The target is 60S ribosomal protein L38, a small component of the large subunit of the eukaryotic ribosome. The site is a mostly helical surface, bordered by strand and loop residues, where charged side chains lie among hydrophobic ones.

Target sequence: MPKQIHEIKDFLLTARRKDAHSVKIKKSRDVVKFKVRCSKYLYTLCVSDAEKADKLKQSLPPGLSVQDL

The binder is an antibody Fv with these starting heavy and light chains: VH: QVQLVQSGAEVKKPGASVKVSCKASGYNSTLADMNWMRQAPGQGLEWMGWILEWIGTTKYADKFQGRVTFTLDTSISTAYMELSRLRSDDTAVYYCARFDLFDPDKDYWGQGTLVTVSS VL: DVVMTQSPLSLPVTLGQPASISCRSSQSLLNIDGYNYLHWYLQKPGQSPQLLIYKVSNRASGVPDRFSGSGSGTDFTLKISRVEAEDVGVYYCMQTSVYPATFGQGTKLEIK

The predicted pose of the binder on its target:
């Protein structure tokens, strides 16, 4: 079931959870979407600032599967 | 041994601005947010907001929105809080506190900076 | 804003005796991830606050096991099984479940 996250900090905390399996990143013209798959929910964050999106990508937990779409 | 060292006490007049620094030392780099709190004389703690290290996004408590700015100078491991249009009820000890995102059982607080606003 | 209400506000305790501090929130602190983001801090005289308990019941690094936390939703408790002289100070609960983060009024613990 999809859930929306509104802060980069909260997305990083969610991606750190033990039940986080993977992150998918989709770049569009105006926004970069990050989706972390956890056991029960898919969590989505939208980042409009490209530089902050790049920094978020670099800050994802090591060992987490990351797929650029 | 993480240490946060804040700039010294300040005396300001109403309408002025103050910029408090918070220098971090003695730790390995981890992702954290730098929080700012204040404590008016004889009062409890009040959260002002945070700035996420490295990424630089901020969150301000609504009552400070438009008056406060958090910044980072990563080259010297220093965070700043600037509060403008000071008034007497801004008199407080201001604290920085570093909350590690990935090691939540540790946080570190600066020693506090007294800002006195008097006419 | 979420209002955090502590009781008692003043807590005189005999050395070696237990102490209990209550914290009640004006709305549920249960987050979407199943955690209550309720934390406890101690501010010793003349010092900055220090973390005791995070997310209701987890002791921070270096905190003695005589400190424990419990609760959920809107009602939370900090317990000290045997009060020591070094426990003197003001205890605050803090919530980070809802922006803006907010603190309780503080509970001043002192030895009688």
């Amino acid at each position: 079931m999809p859930k929306q996250i509104h802060e980069i900090k909260d997305f990083l905390l969610t991606a750190r959870r033990k039940d986080a399996h993977s992150v998918k990143i989709k770049k569009s013209r105006d926004v970069v979407k990050f989706k972390v798959r956890c056991s029960k929910y898919l969590y989505t964050l939208c980042v409009s600032d490209a530089e902050k999106a790049d920094k978020l990508k670099q800050s994802l937990p090591p060992g987490l599967s990351v797929q650029d779409l | 041994q993480v240490q946060l060292v804040q700039s010294g006490a300040e005396v300001k007049k109403p309408g002025a601005s103050v910029k408090v620094s918070c220098k971090a030392s003695g730790y390995n780099s981890t992702l954290a947010d730098m929080n700012w709190m204040r404590q008016a004389p004889g009062q409890g703690l009040e959260w002002m907001g945070w700035i996420l290290e490295w990424i630089g996004t901020t969150k301000y408590a609504d009552k400070f929105q438009g008056r406060v700015t958090f910044t980072l100078d990563t080259s010297i491991s220093t965070a700043y809080m600037e509060l403008s249009r000071l008034r007497s009820d801004d008199t407080a000890v201001y604290y920085c506190a570093r909350f590690d995102l990935f090691d939540p059982d540790k946080d570190y607080w600066g020693q506090g900076t007294l800002v006195t606003v008097s006419s | 804003d979420v209002v955090m209400t502590q009781s008692p506000l003043s807590l005189p305790v005999t050395l070696g005796q237990p102490a209990s501090i209550s914290c009640r929130s004006s709305q549920s602190l249960l987050n979407i991830d199943g955690y209550n983001y309720l934390h406890w801090y101690l501010q010793k005289p003349g010092q900055s606050p220090q973390l005791l308990i995070y997310k209701v019941s987890n002791r921070a690094s270096g905190v003695p096991d005589r400190f424990s936390g419990s609760g959920s939703g809107t009602d939370f408790t900090l317990k000290i099984s045997r009060v020591e002289a070094e426990d003197v100070g003001v205890y605050y609960c803090m919530q980070t479940s809802v922006y803006p983060a907010t603190f309780g009024q503080g509970t001043k613990l002192e030895i009688k």

Nothing here is measured in a lab: every structure and outcome is computed. Numbering runs sequentially along each chain, without an antibody numbering scheme. Binder residues are labelled heavy or light, and the rest belong to the target. Each round makes one swap in the reference, meaning the best design so far.

We begin with heavy L52H in CDR-H2, which is predicted to fall far short of the starting design. The leucine rests against target Lys9, while the histidine variant cannot be placed reliably on the target. A rigid, polar ring may be a poor partner for the lysine's hydrocarbon stem.

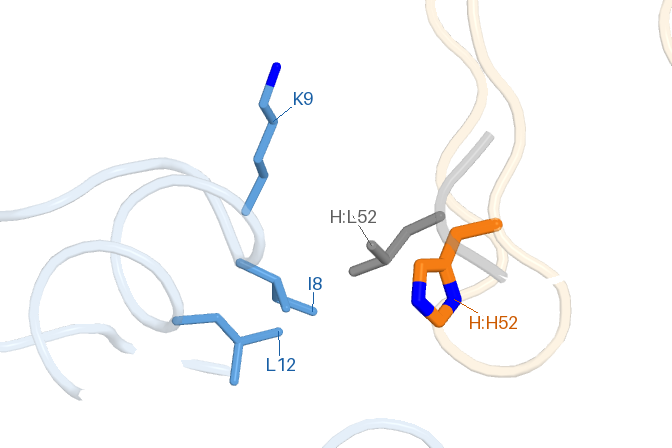
Heavy L52H is shown near target Ile8, Lys9 and Leu12, with the old side chain gray, the new one orange and the target residues blue. Only one of the repeated predictions is pictured each time, with dashes for its possible hydrogen bonds; only those that persist from model to model count as bonds in the text.

Predicted binding after heavy D33W, in CDR-H1, is much weaker. The aspartate lies against target Lys9 and forms a salt bridge with it. With tryptophan, no dependable complex emerges, perhaps because there is too little room for its double ring.

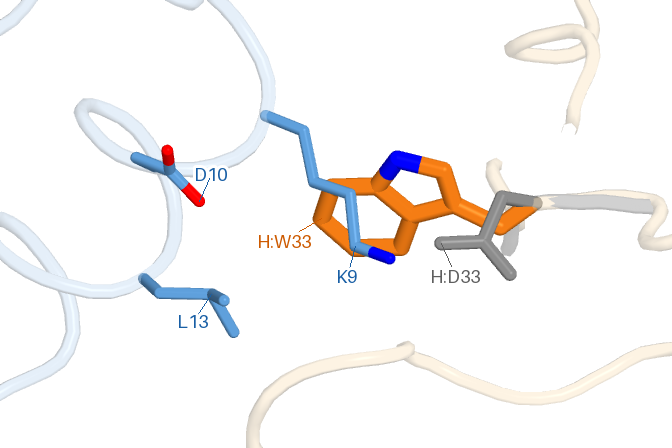
Heavy D33W is laid onto the earlier design's pose beside target Lys9, Asp10 and Leu13.

With light I32D in CDR-L1, the binder is expected to bind more readily. The isoleucine simply leans on target Lys3 and Tyr43. Aspartate keeps touching Tyr43, adds a hydrogen bond to it, and forms salt bridges with Lys3 and Arg17, so a negative charge seems to suit this basic patch. Light Tyr99 also comes into contact with target Asp10. This variant becomes the reference.

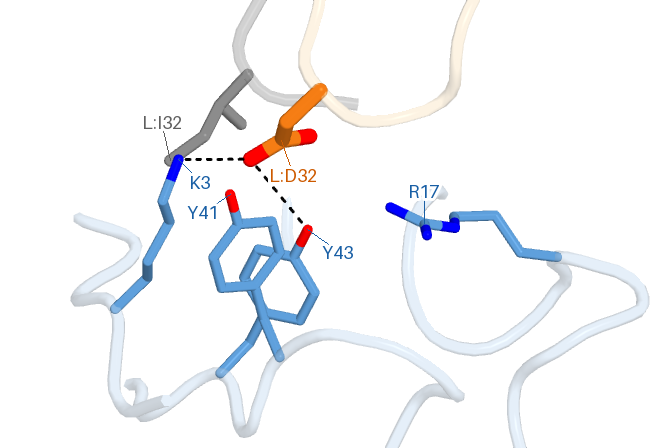
Light I32D appears with target Lys3, Arg17, Tyr41 and Tyr43.

Introduce heavy F102Y in CDR-H3 and you get a steep decline in predicted binding. The phenylalanine sits against target Leu13 and Arg16, but the tyrosine variant has no convincing bound arrangement. The extra hydroxyl may crowd the site or be buried without a partner.

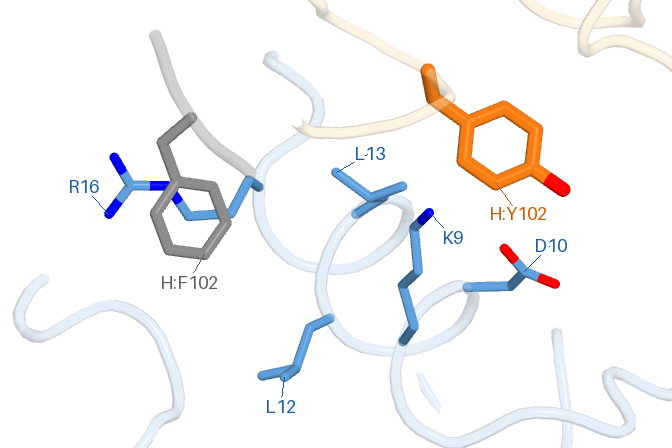
Heavy F102Y is overlaid on the earlier pose near target Leu12, Leu13 and Arg16.

Next comes heavy F102W, which the predictions put far below the reference. Tryptophan gives no trustworthy pose to compare with phenylalanine's contacts to target Leu13 and Arg16. Being aromatic is apparently not enough, and ring size probably matters.

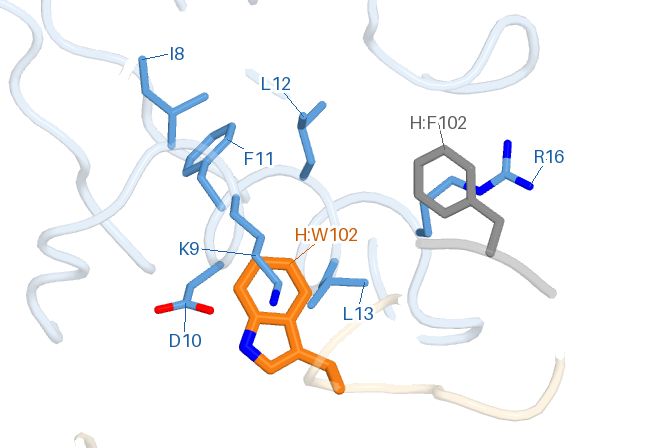
Heavy F102W is placed on the earlier pose among target residues including Leu12, Leu13 and Arg16.

Modelled binding after heavy D33T is stronger. Threonine gives up the salt bridge to target Lys9 but still nestles against that residue, and heavy Leu52 gains contact with target Ile8. Pulling a charge out of water has a cost that a salt bridge does not always repay, which may favor a small, neutral side chain here. The swap joins light I32D in the reference.

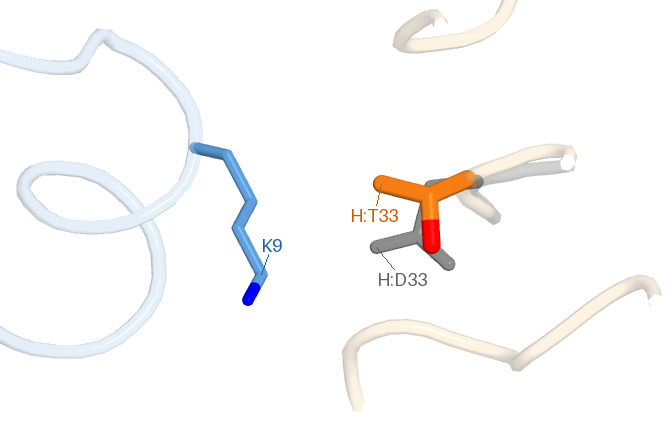
Heavy D33T is shown beside target Lys9.

Carrying heavy D107E in CDR-H3, the binder is predicted to bind about as before. Neither acid makes lasting contact with the target, so the extra carbon presumably has little to affect. The reference keeps its aspartate.

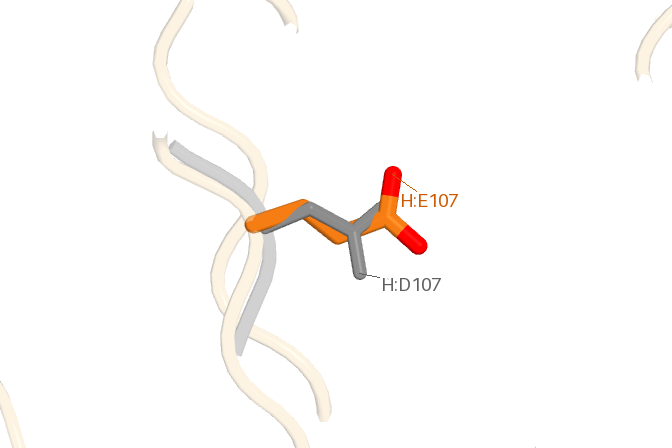
Heavy D107E is shown with no target residue near enough to draw.

Make the swap light D32S and predicted binding drops sharply. In the current reference, the aspartate pairs with target Lys3, touches Tyr41 and hydrogen-bonds to Tyr43. Serine only grazes Arg17 and Tyr43. Since aspartate also outranks isoleucine, the carboxylate looks like the useful feature.

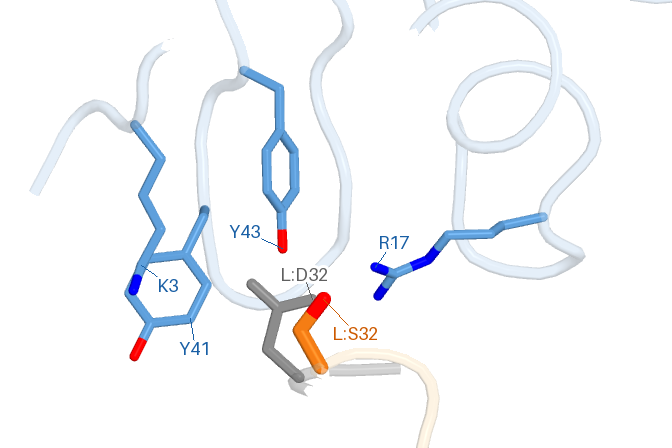
Light D32S appears with target Lys3, Arg17, Tyr41 and Tyr43.

The following round tests heavy W54E in CDR-H2, and the modelled binder badly underperforms the reference. Tryptophan lies across target Lys55 and Gln58 and makes a backbone hydrogen bond to Lys55. Glutamate retains only that bond. Packing is also lost between heavy Ile55 and target Lys55, and between heavy Lys59 and target Glu7. An opposite charge near the lysine seems no substitute for a broad ring.

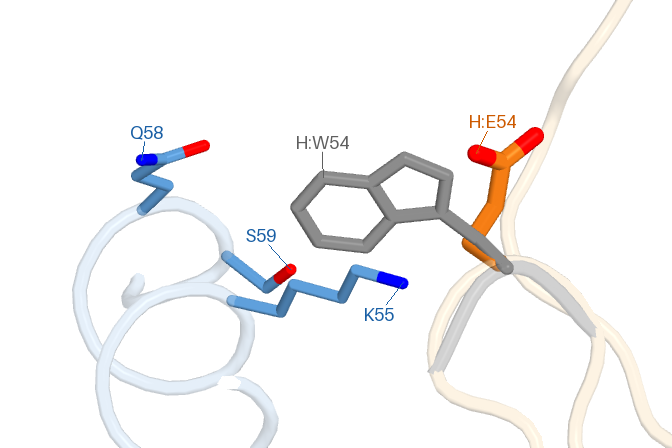
Heavy W54E is shown with target Lys55, Gln58 and Ser59.

Computed binding after light Y99K, in CDR-L3, is far weaker. The tyrosine touches target Asp10 and hydrogen-bonds to it. Lysine forms salt bridges with both Glu7 and Asp10 and rests against Glu7, but heavy Lys59 loses its packing against Glu7, as does light Asp32 against target Tyr41. The two binder lysines may compete for one acid, although the contacts alone do not explain so large a drop.

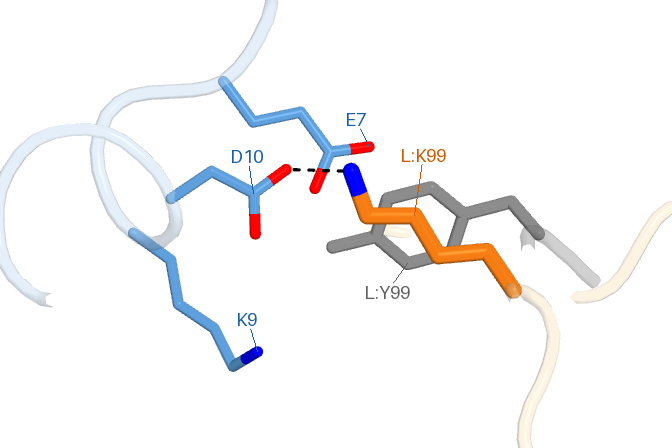
Light Y99K appears beside target Glu7, Lys9 and Asp10.

With heavy T57D in CDR-H2, the binder is expected to hold the target much as before. Threonine touches target Lys52. Aspartate makes a salt bridge to it and contacts Ile8, but also sits near the negatively charged Glu7. Attraction and repulsion plausibly cancel, and threonine stays.

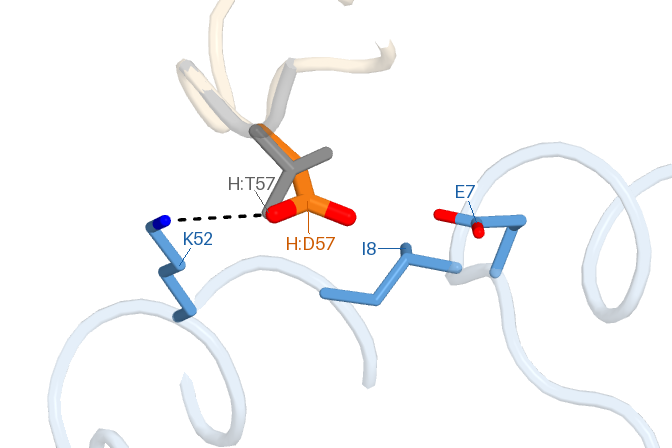
Heavy T57D is shown among target Glu7, Ile8 and Lys52.

Put in heavy W54N and the result is a large loss of predicted binding. Where tryptophan covers target Lys55 and Gln58, asparagine merely brushes Lys55 and Ser59. Heavy Leu52 also loses contact with target Ile8, and light Asp32 with target Tyr41. Both smaller, polar replacements suggest that the tryptophan's surface is important.

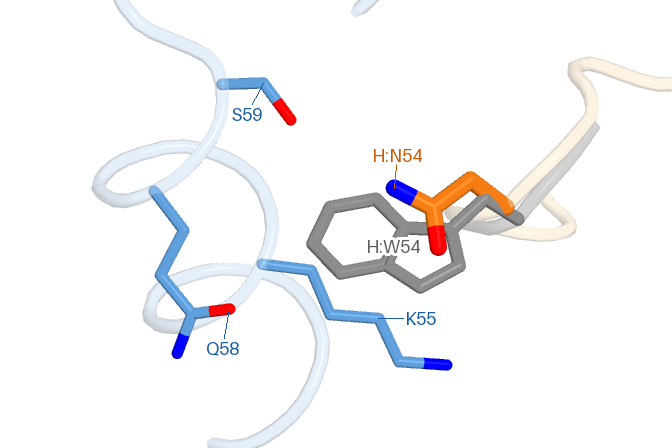
Heavy W54N appears with target Lys55, Gln58 and Ser59.

Heavy I55F, next door in CDR-H2, is predicted to outperform the reference. Isoleucine contacts target Ile8, Lys52 and Lys55. Phenylalanine keeps Ile8 and Lys55 and trades Lys52 for Leu12 and Leu56, so the ring appears to reach further into a hydrophobic patch between the helices. Heavy Phe102 also gains contact with target Leu12, while heavy Lys59 loses its packing against target Glu7. The swap is carried forward.

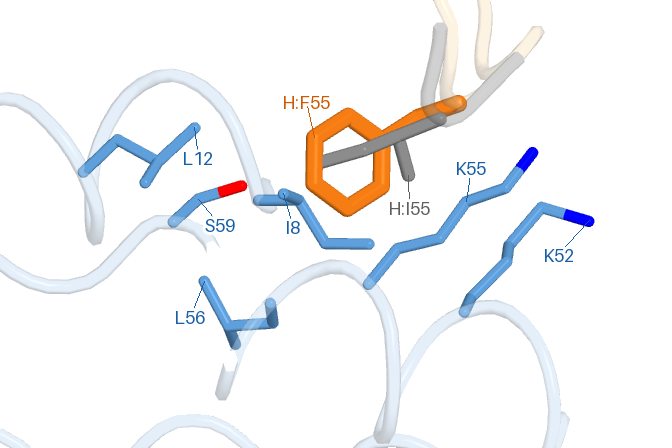
Heavy I55F is shown with target Ile8, Leu12, Lys52, Lys55 and Leu56.

Predicted binding after heavy W50Q, also in CDR-H2, is weaker. Tryptophan spans target Glu7 and Lys9, whereas glutamine hardly reaches Lys9. The likely cost is the flat surface that supports those side chains.

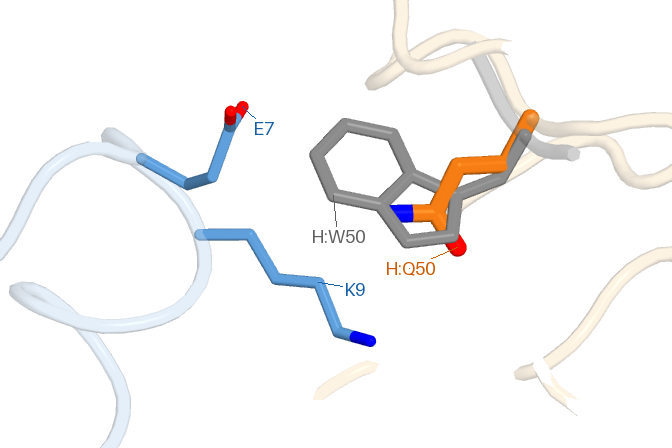
Heavy W50Q appears beside target Glu7 and Lys9.

Given heavy L52Y, the binder is expected to engage the target far less readily. The leucine now fits against target Ile8 and Lys9, and the tyrosine variant yields no reliable complex. Together with the histidine result, this suggests a space shaped for a branched aliphatic group and awkward for rings.

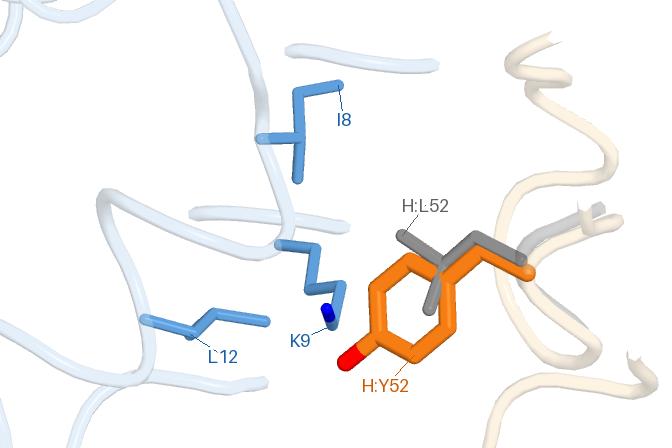
Heavy L52Y is shown near target Ile8, Lys9 and Leu12.

Introduce light D33S in CDR-L1 and modelled binding falls a long way. The aspartate lies against target Arg17, while the serine variant's placement is uncertain. Losing a negative charge near arginine could be responsible, though the reference shows no salt bridge between the two.

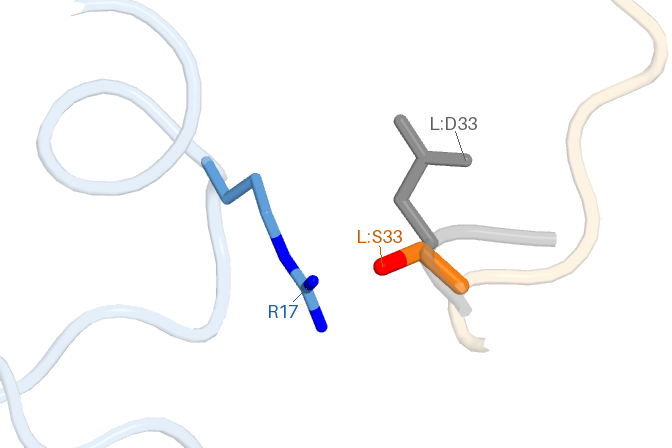
Light D33S is laid onto the earlier pose next to target Arg17.

Heavy F102E is predicted to trail the reference by a wide margin. Phenylalanine contacts target Leu12, Leu13 and Arg16, and glutamate leaves no credible bound pose. Any attraction to the arginine is probably outweighed by removing a well-fitting ring and putting a charge beside two leucines.

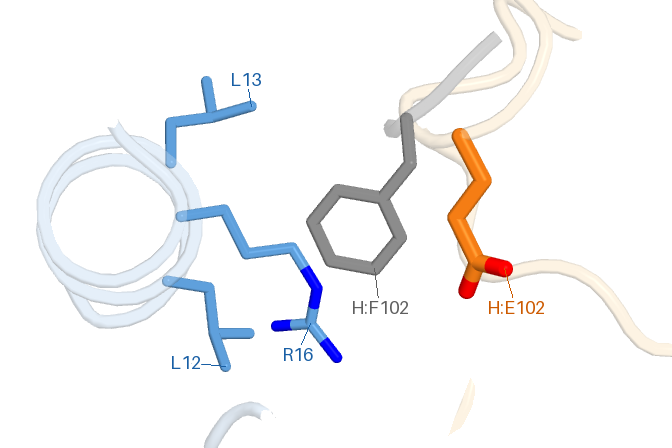
Heavy F102E is overlaid on the earlier pose with target Leu12, Leu13 and Arg16.

The top-ranked design in the series combines light I32D, heavy D33T and heavy I55F. It is predicted to bind far better than the start, and its interface is modelled with confidence.

Its sequence is: VH: QVQLVQSGAEVKKPGASVKVSCKASGYNSTLATMNWMRQAPGQGLEWMGWILEWFGTTKYADKFQGRVTFTLDTSISTAYMELSRLRSDDTAVYYCARFDLFDPDKDYWGQGTLVTVSS VL: DVVMTQSPLSLPVTLGQPASISCRSSQSLLNDDGYNYLHWYLQKPGQSPQLLIYKVSNRASGVPDRFSGSGSGTDFTLKISRVEAEDVGVYYCMQTSVYPATFGQGTKLEIK

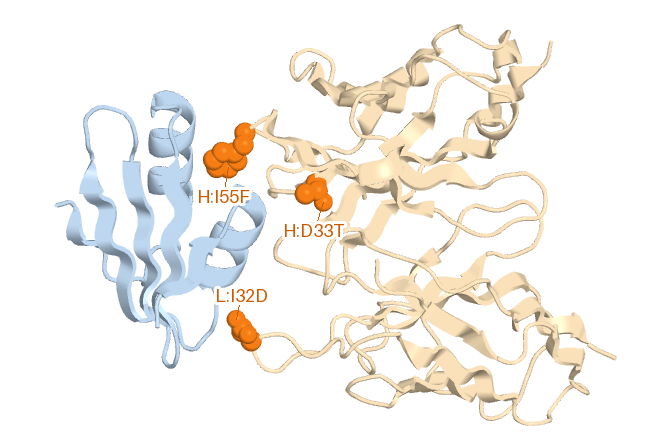
The whole final complex shows the target in pale blue and the binder in pale orange, with side chains that differ from the start as orange spheres.

Against this target, the predictions favor a closely fitted hydrophobic center. Heavy Phe55 covers the patch formed by target Ile8, Leu12 and Leu56, and heavy Phe102 meets Leu12, Leu13 and Arg16. Heavy Trp54 offers a broad face to target Lys55 and Gln58. Target Lys9 is surrounded by uncharged side chains: a small threonine at heavy 33, tryptophan at heavy 50, leucine at heavy 52, and the untested heavy Leu101.

Around that center, they favor specific polar partners: aspartates at light 32 and 33 facing target Lys3, Tyr43 and Arg17, and tyrosine at light 99 for target Asp10. Heavy Lys59 pairs with target Glu7 but is never varied, while heavy 57 and 107 each tolerate the one swap tried.

The changes to avoid, on these predictions, are rings at heavy 52, bulk at heavy 33, larger rings or an acid at heavy 102, smaller polar replacements for the two tryptophans, and removal of either CDR-L1 acid. Nor is an opposite charge enough by itself: lysine at light 99 and glutamate at heavy 54 both look sensible, yet the aromatic side chains they replace are predicted to bind much better.